# Editing a nanobody against a Shimia DUF6455 protein

The target is a DUF6455 domain-containing protein from Shimia.

Target sequence: MPNIPKLRRHVALMDEAAKRIGMDLQEAAIRGALAVGEIQQAVERCTRCPLPDVCETWRAPAENSEQRVPPFCQNRDLFNRISETLI

Starting nanobody, numbered sequentially along its chain: QVQLVESVGGLVQPGDSLRLSCAASGPSFSRRGMAWFRQVPGKEREFVSHIKILGRTEYADSVEGRFTISRDSAKRTVYLQMNTLAPEDTAAYYCAAGKRYYFGEISPELVDSWGQGTLVTVSS

Computed backbone of the complex, before any changes:
């Protein structure tokens, strides 16, 4: 069987992590806040994550707390940069 | 759903300052960019100022240098400090909460909630 399920899982993990901190990665790409090459690199980094199961169950931050992904996220720097362009 | 209530505006003289506030109720204030728009009767609402979710501010050319937008997350309030007011600043001012998950410049189509508006009149 091709390993497409692993790739699909990690794309979903990235999308869900972004939504938990108030971002939509597809909208970021449409609006030019996230380039195609950055998407490819982000997916690669995510597939190397040591804690995908923890990422899946991580709860969104409370509304009045810091809106950041967990420190183990391989894309934490990317998410922080993109967040600067949220409307 | 976020609900927005602007402070009472006012009648002022040219050169005066006025500070508007906009109190928000609802669960998502801290997760939204906030903006001010204004409208003169018979015209479309025009952008005045925007504070993005992480604090970057943007201004219309006509008000840059005179107006300052800010927010206080603890009080769930956004402010518009208007200095050096001129008769052309006369308008109804609207507080606006941006849609979540969107990027770039705010526009009326990207607004989730509007305040009811407050009138600012600068006498001639």
């Amino acid at each position: 069987m091709p390993n497409i399920p692993k790739l699909r899982r990690h794309v979903a993990l990235m999308d869900e992590a972004a939504k938990r901190i108030g971002m939509d990665l597809q909208e970021a790409a449409i609006r030019g806040a996230l380039a195609v090459g950055e998407i490819q690199q982000a997916v690669e980094r995510c597939t190397r994550c040591p804690l995908p199961d923890v990422c899946e169950t991580w709860r969104a931050p409370a509304e009045n707390s810091e809106q950041r992904v967990p420190p183990f996220c391989q894309n934490r720097d990317l998410f922080n940069r993109i967040s600067e362009t949220l409307i | 759903q976020v609900q927005l209530v602007e402070s009472v505006g006012g009648l002022v003289q040219p050169g005066d300052s006025l500070r508007l506030s906009c109190a928000a109720s609802g669960p998502s204030f801290s997760r939204r960019g906030m903006a001010w728009f204004r409208q003169v009767p018979g015209k479309e609402r025009e952008f005045v100022s925007h504070i993005k979710i992480l604090g970057r501010t943007e201004y219309a050319d006509s008000v840059e240098g005179r107006f300052t937008i800010s927010r206080d997350s603890a009080k769930r309030t956004v402010y518009l400090q208007m200095n050096t007011l001129a008769p052309e600043d006369t308008a109804a001012y609207y507080c606006a909460a941006g849609k979540r998950y969107y990027f770039g410049e705010i526009s009326p189509e990207l607004v989730d909630s509007w305040g009811q508006g407050t009138l600012v009149t600068v006498s001639s």

Every structure and every effect on binding described here comes from computation, not experiment.

## Design 1: S28Y, F103V

With S28Y and F103V installed, the nanobody is predicted to be an inferior binder. In CDR1, S28 only grazes target E63, but in CDR3, F103 lies against a largely nonpolar target patch including M23, A28, A33, I82 and L86. Valine would cover less of it, though the variant has no reliable pose to confirm this. The starting nanobody remains the working design.

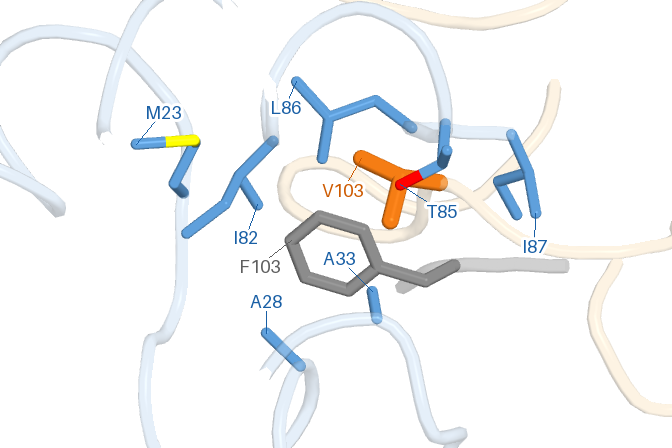
F103V overlaid on the earlier pose near target M23, I82 and L86, with the old side chain gray, the new one orange and target residues blue. Here and below, any dashes link polar atoms that lie close in one sampled model; the text goes by what most predictions agree on, which may be fewer bonds.

## Design 2: R56F, F103Y, L110R

Together, R56F, F103Y and L110R weaken predicted binding. Binder R56 brushes target E84, and L110 brushes target R31 and I87. The edits remove a positive charge near an acid, add one near an arginine and bring a hydroxyl to the nonpolar patch. Any of these could hurt, and the new placement is uncertain.

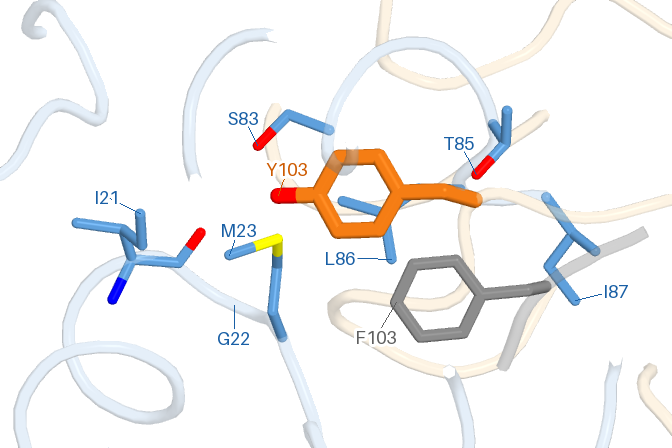
F103Y overlaid on the earlier pose near target M23, T85 and L86.

## Design 3: S28D, S30A, I53Y

Applied to the working design, S28D, S30A and I53Y disfavor modelled binding. Both serines lie by target E63, which aspartate might repel and alanine cannot hydrogen-bond through its side chain. In CDR2, I53 rests on target L86, where tyrosine may be too bulky. No dependable pose tests these ideas.

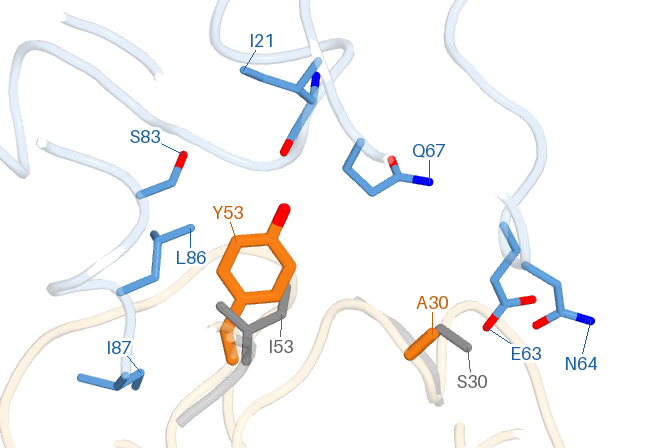
I53Y and S30A overlaid on the earlier pose near target E63 and L86.

## Design 4: P27T, Y102M, F103L

If P27T, Y102M and F103L are applied, binding is expected to go down. Binder P27 has no lasting target contact, while Y102 lies against target E27 and I87 and pairs with the I87 backbone. Losing two adjacent rings may change how CDR3 sits, but the model cannot settle on an arrangement.

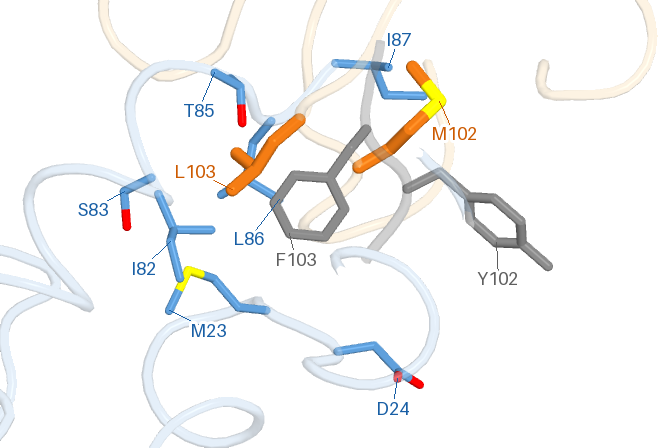
F103L and Y102M overlaid on the earlier pose near target M23, L86 and I87.

## Design 5: K52F, G98M

With K52F and G98M in place, the model predicts an inferior binder. Binder K52 rests against target I87, the last residue of the chain shown, and G98 just reaches it. Both replacements are nonpolar, which would seem to suit isoleucine, yet no trustworthy complex emerges. Their separate effects are unknown.

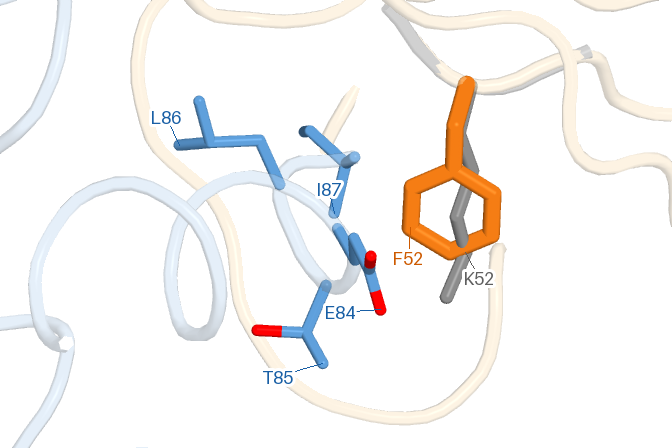
K52F overlaid on the earlier pose near target E84 through I87.

## Design 6: F29I, H50F, R100S

F29I, H50F and R100S weaken computed binding. Binder F29 and R100 lie at the margins, near target E63 and target K19 and G22 respectively, while H50 presses on target I87. Phenylalanine keeps a ring there but gives up histidine's hydrogen-bonding nitrogens. With the pose unresolved, that is only a possible cause.

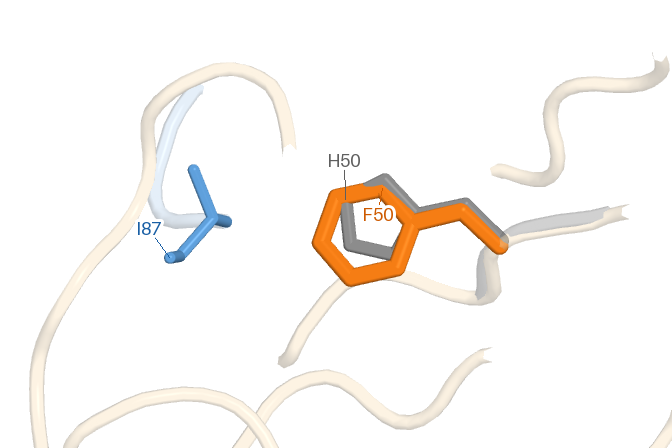
H50F overlaid on the earlier pose beside target I87.

## Design 7: R31T, H50L, K99L

Applied together, R31T, H50L and K99L are predicted to disfavor binding. Binder R31 hydrogen-bonds to the backbone of target P61, probably beyond threonine's reach. The two leucines replace polar residues near target I87, which K99 scarcely meets. The variant's own contacts are too uncertain to interpret.

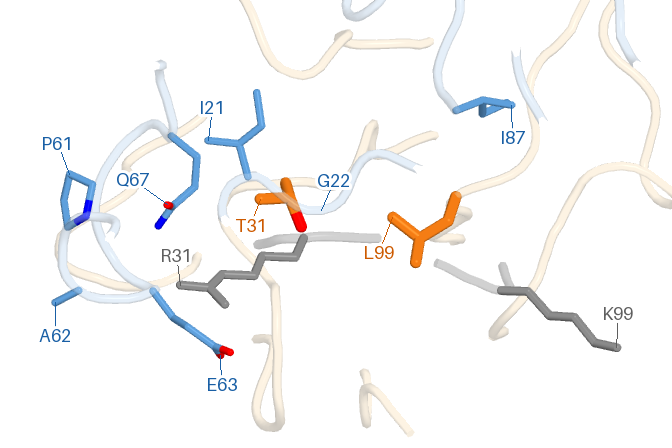
R31T and K99L with target P61, E63 and I87.

## Design 8: I53T, G104W

If I53T and G104W are introduced, predicted binding goes down. Threonine offers target L86 less nonpolar surface than isoleucine does. Binder G104 forms a backbone hydrogen bond with target T85, a close approach that tryptophan might obstruct. Both explanations rest on the old pose, since the new one is unreliable.

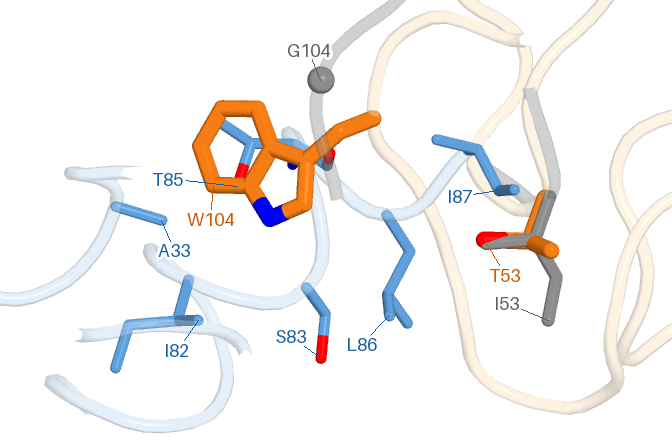
G104W and I53T overlaid on the earlier pose near target T85 and L86.

## Design 9: R31K, G33F, K99L

With R31K, G33F and K99L installed, the binder is expected to be inferior. Lysine keeps the charge of binder R31 but shortens its reach toward target P61. Binder G33 pairs with the backbone of target I87, so a ring here, with leucine nearby at 99, may crowd the chain end. The model finds no convincing placement.

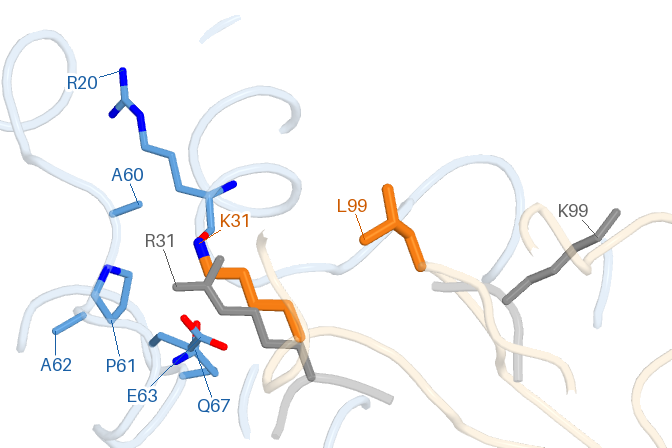
R31K and K99L with target R20, P61 and E63.

## Design 10: S28K, H50W, L110Y

S28K, H50W and L110Y weaken binding in the model. Lysine could in principle attract target E63, while the other edits enlarge two side chains bordering target I87. Crowding is plausible, but the docking is too uncertain to show it.

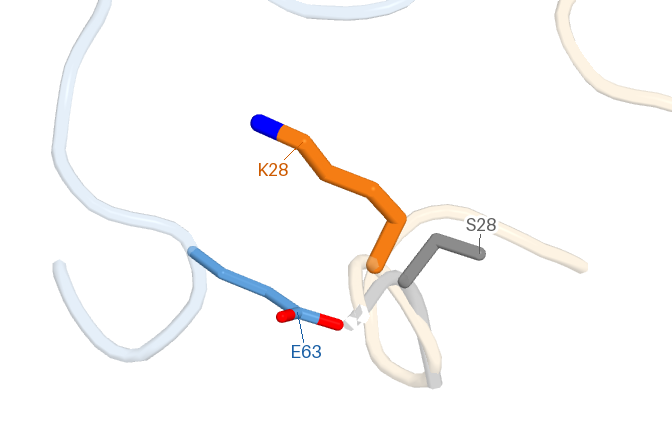
S28K overlaid on the earlier pose beside target E63.

## Design 11: S30R, G98K, F103P

Applied to the working design, S30R, G98K and F103P disfavor predicted binding. They add long, charged side chains near target E63 and I87 and remove the ring covering the nonpolar patch. Proline also restricts the CDR3 backbone and cannot donate a hydrogen bond. No clear pose distinguishes these effects.

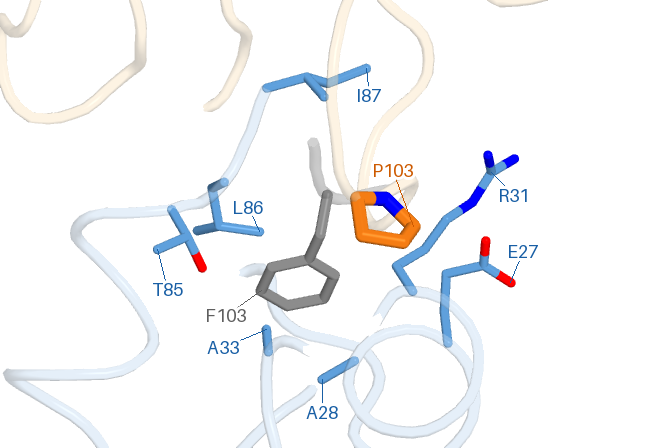
F103P overlaid on the earlier pose near target A28, A33 and T85.

## Design 12: E58V, F103K

If E58V and F103K are applied, predicted binding goes up sharply. Binder position 58 has no stable target contact before or after. K103 gives up most of phenylalanine's broad contact, keeps target A33 and T85, and hydrogen-bonds to the backbone of target G32. Lysine seems suited to this spot because its stem can lie along the surface while its amine reaches a carbonyl.

Other contacts reorganize. Binder R31 gains bonds to the backbone of target I21 and E66, K52 trades its contact with target I87 for backbone bonds including one to E84, and Y101 stops resting on target G22 and M23. F103K is the likelier cause, though it is not tested alone. Both edits enter the working design.

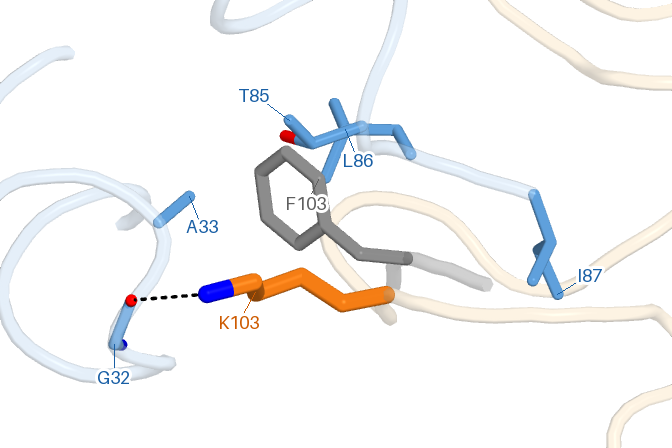
F103K with target G32, A33 and T85, the old binder overlaid on the new pose.

## Design 13: R31K, K52R, Y101G

With R31K, K52R and Y101G installed, the prediction is a far inferior binder, with no secure pose. Binder R31 and K52 each bond to the target backbone, and the swaps preserve charge but alter geometry. Glycine also removes the Y101 ring, which now lies on target E27, A28 and R31, along with any hydroxyl bond to the backbone of target D24.

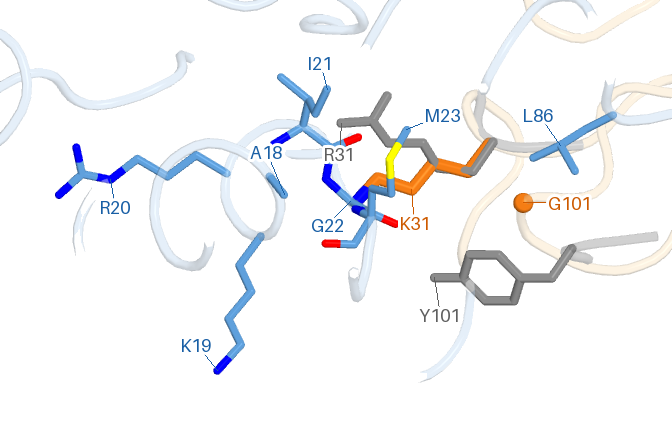
R31K and Y101G overlaid on the earlier pose near target I21, G22 and M23.

## Design 14: G98I, R100Y, K103Y

G98I, R100Y and K103Y greatly weaken predicted binding. Binder R100 and K103 hydrogen-bond to the backbone of target G22 and G32 respectively, and rigid tyrosines may be unable to reproduce those bonds. Isoleucine adds branched bulk near target I87. The resulting complex is too poorly defined to apportion the loss.

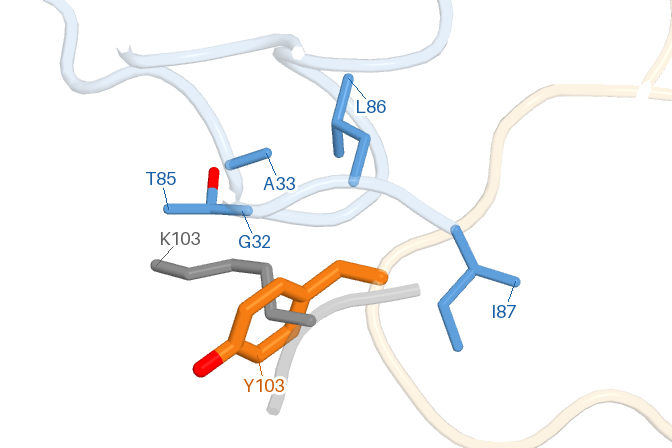
K103Y with target G32, A33 and T85.

## Design 15: G98F, R100L

Applied to the working design, G98F and R100L strongly disfavor computed binding. Leucine's side chain cannot replace arginine's bond to target G22, and phenylalanine may fit poorly beside target I87. Neither idea can be checked against a credible new pose.

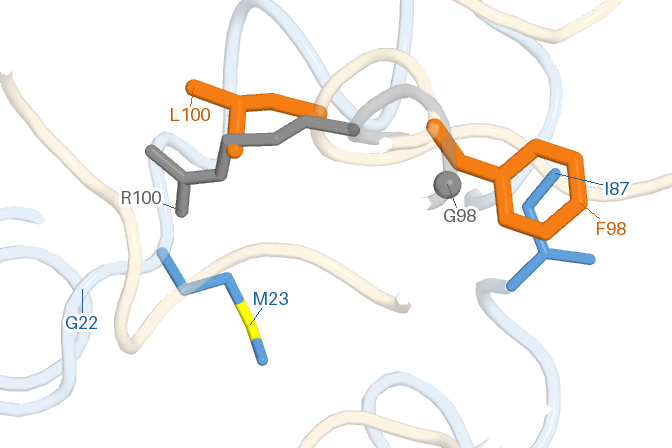
R100L and G98F with target G22, M23 and I87.

## Design 16: K52R, R100K

If K52R and R100K are applied, binding is expected to fall steeply, and the model loses its clear placement. Net charge is unchanged. This suggests that length and shape matter for at least one set of backbone bonds, from binder K52 to target E84 and L86 or from R100 to target G22.

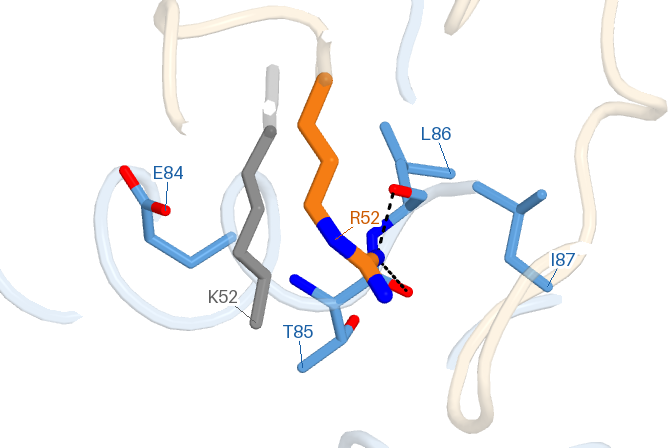
K52R with target E84 through I87.

## Design 17: R100N, L110V

With R100N and L110V in place, the modelled binder is much inferior. Asparagine can donate hydrogen bonds but may fall short of target G22, and valine may lose leucine's contact with target I87. The pose is again doubtful. Every replacement of binder R100 has accompanied a predicted loss, though always alongside other edits.

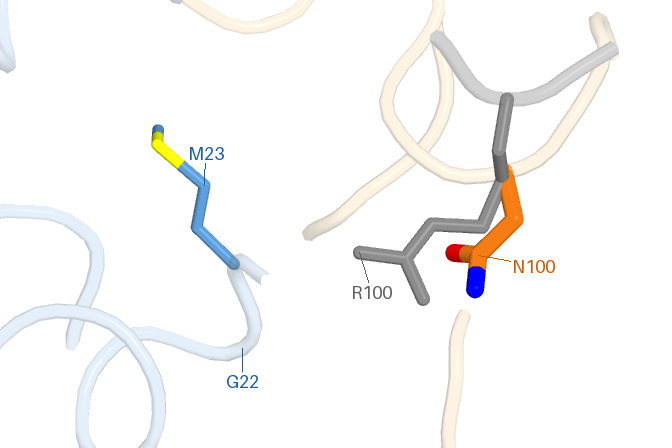
R100N overlaid on the earlier pose near target G22 and M23.

## Design 18: Y102I, K103A

Y102I and K103A weaken predicted binding. Binder I102 keeps tyrosine's contact and backbone bond with target I87 but loses its hydrogen bond and packing with target R31. A103 still touches target T85 but lets go of G32 and A33.

Elsewhere, binder R76 gains a salt bridge to target E63, binder R31 exchanges target E66 for Q67, and K52 loses its bond to target L86. The gains apparently do not offset the lost contacts, and the working design stays the same.

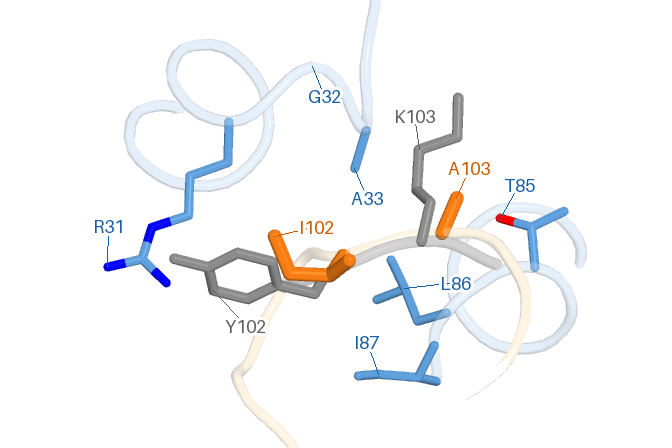
Y102I and K103A with target R31, G32, A33 and I87.

## Design 19: V58E, G98M, K103N

Applied to the working design, V58E, G98M and K103N strongly favor predicted binding. Restoring E58 makes no persistent contact. Binder M98 rests on target I87, which glycine hardly reached. N103 keeps target G32 and A33, adds a hydrogen bond to the backbone of target R31, and pairs its own backbone with target T85. Its compact amide seems well matched to this exposed backbone.

The pose shifts. Binder S28 and S30 gain bonds to target E63, binder R31 moves its backbone bonding to target R20, and G33 releases target I87. Y101 takes over the pairing with I87, while Y102 covers much of the patch F103 once occupied.

G98M also appears in design 5, so its effect may depend on the accompanying residues. No edit earns the credit alone, and all three are kept.

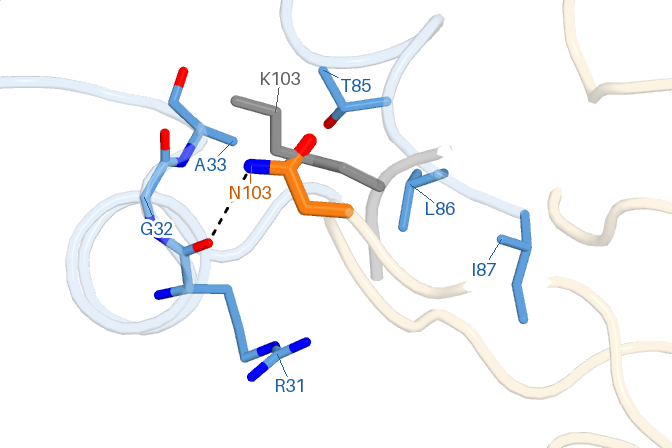
K103N with target R31, G32, A33 and T85.

## What this target wants from a binder

Design 19 is the best overall, with a confidently modelled interface and much stronger predicted binding than the start, from which it differs only by G98M and F103N.

Final sequence: QVQLVESVGGLVQPGDSLRLSCAASGPSFSRRGMAWFRQVPGKEREFVSHIKILGRTEYADSVEGRFTISRDSAKRTVYLQMNTLAPEDTAAYYCAAMKRYYNGEISPELVDSWGQGTLVTVSS

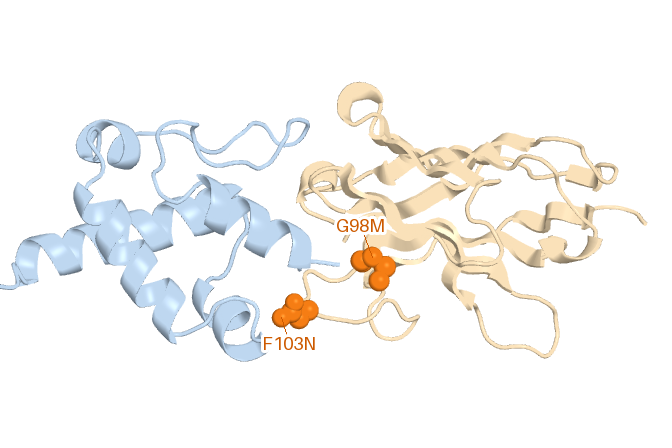
The final complex, with the target pale blue, the binder pale orange and side chains that differ from the start as orange spheres.

The predictions favor a binder that encloses the target's chain end and hydrogen-bonds to exposed backbone. Binder H50, M98, Y101, I106 and L110 surround target I87, combining nonpolar surface with hydrogen bonds from H50 and the Y101 backbone. Both CDR3 tyrosines engage target R31, and the Y102 ring covers target A28, A33, I82 and L86. Nonpolar I53 and L54 rest by target S83.

At binder position 103, the favored designs carry a hydrogen-bond donor that reaches target G32, with asparagine in the best. They also keep the long, basic binder residues R31, K52 and R100, which bond to the backbone of target R20, E84 and G22 respectively, and the small CDR1 serines beside target E63.

The predictions argue against removing the tyrosines, shortening R100, treating lysine and arginine as interchangeable, or adding new aromatic bulk around target I87. Since every design combines edits, these preferences are inferences, and none has been confirmed by measurement.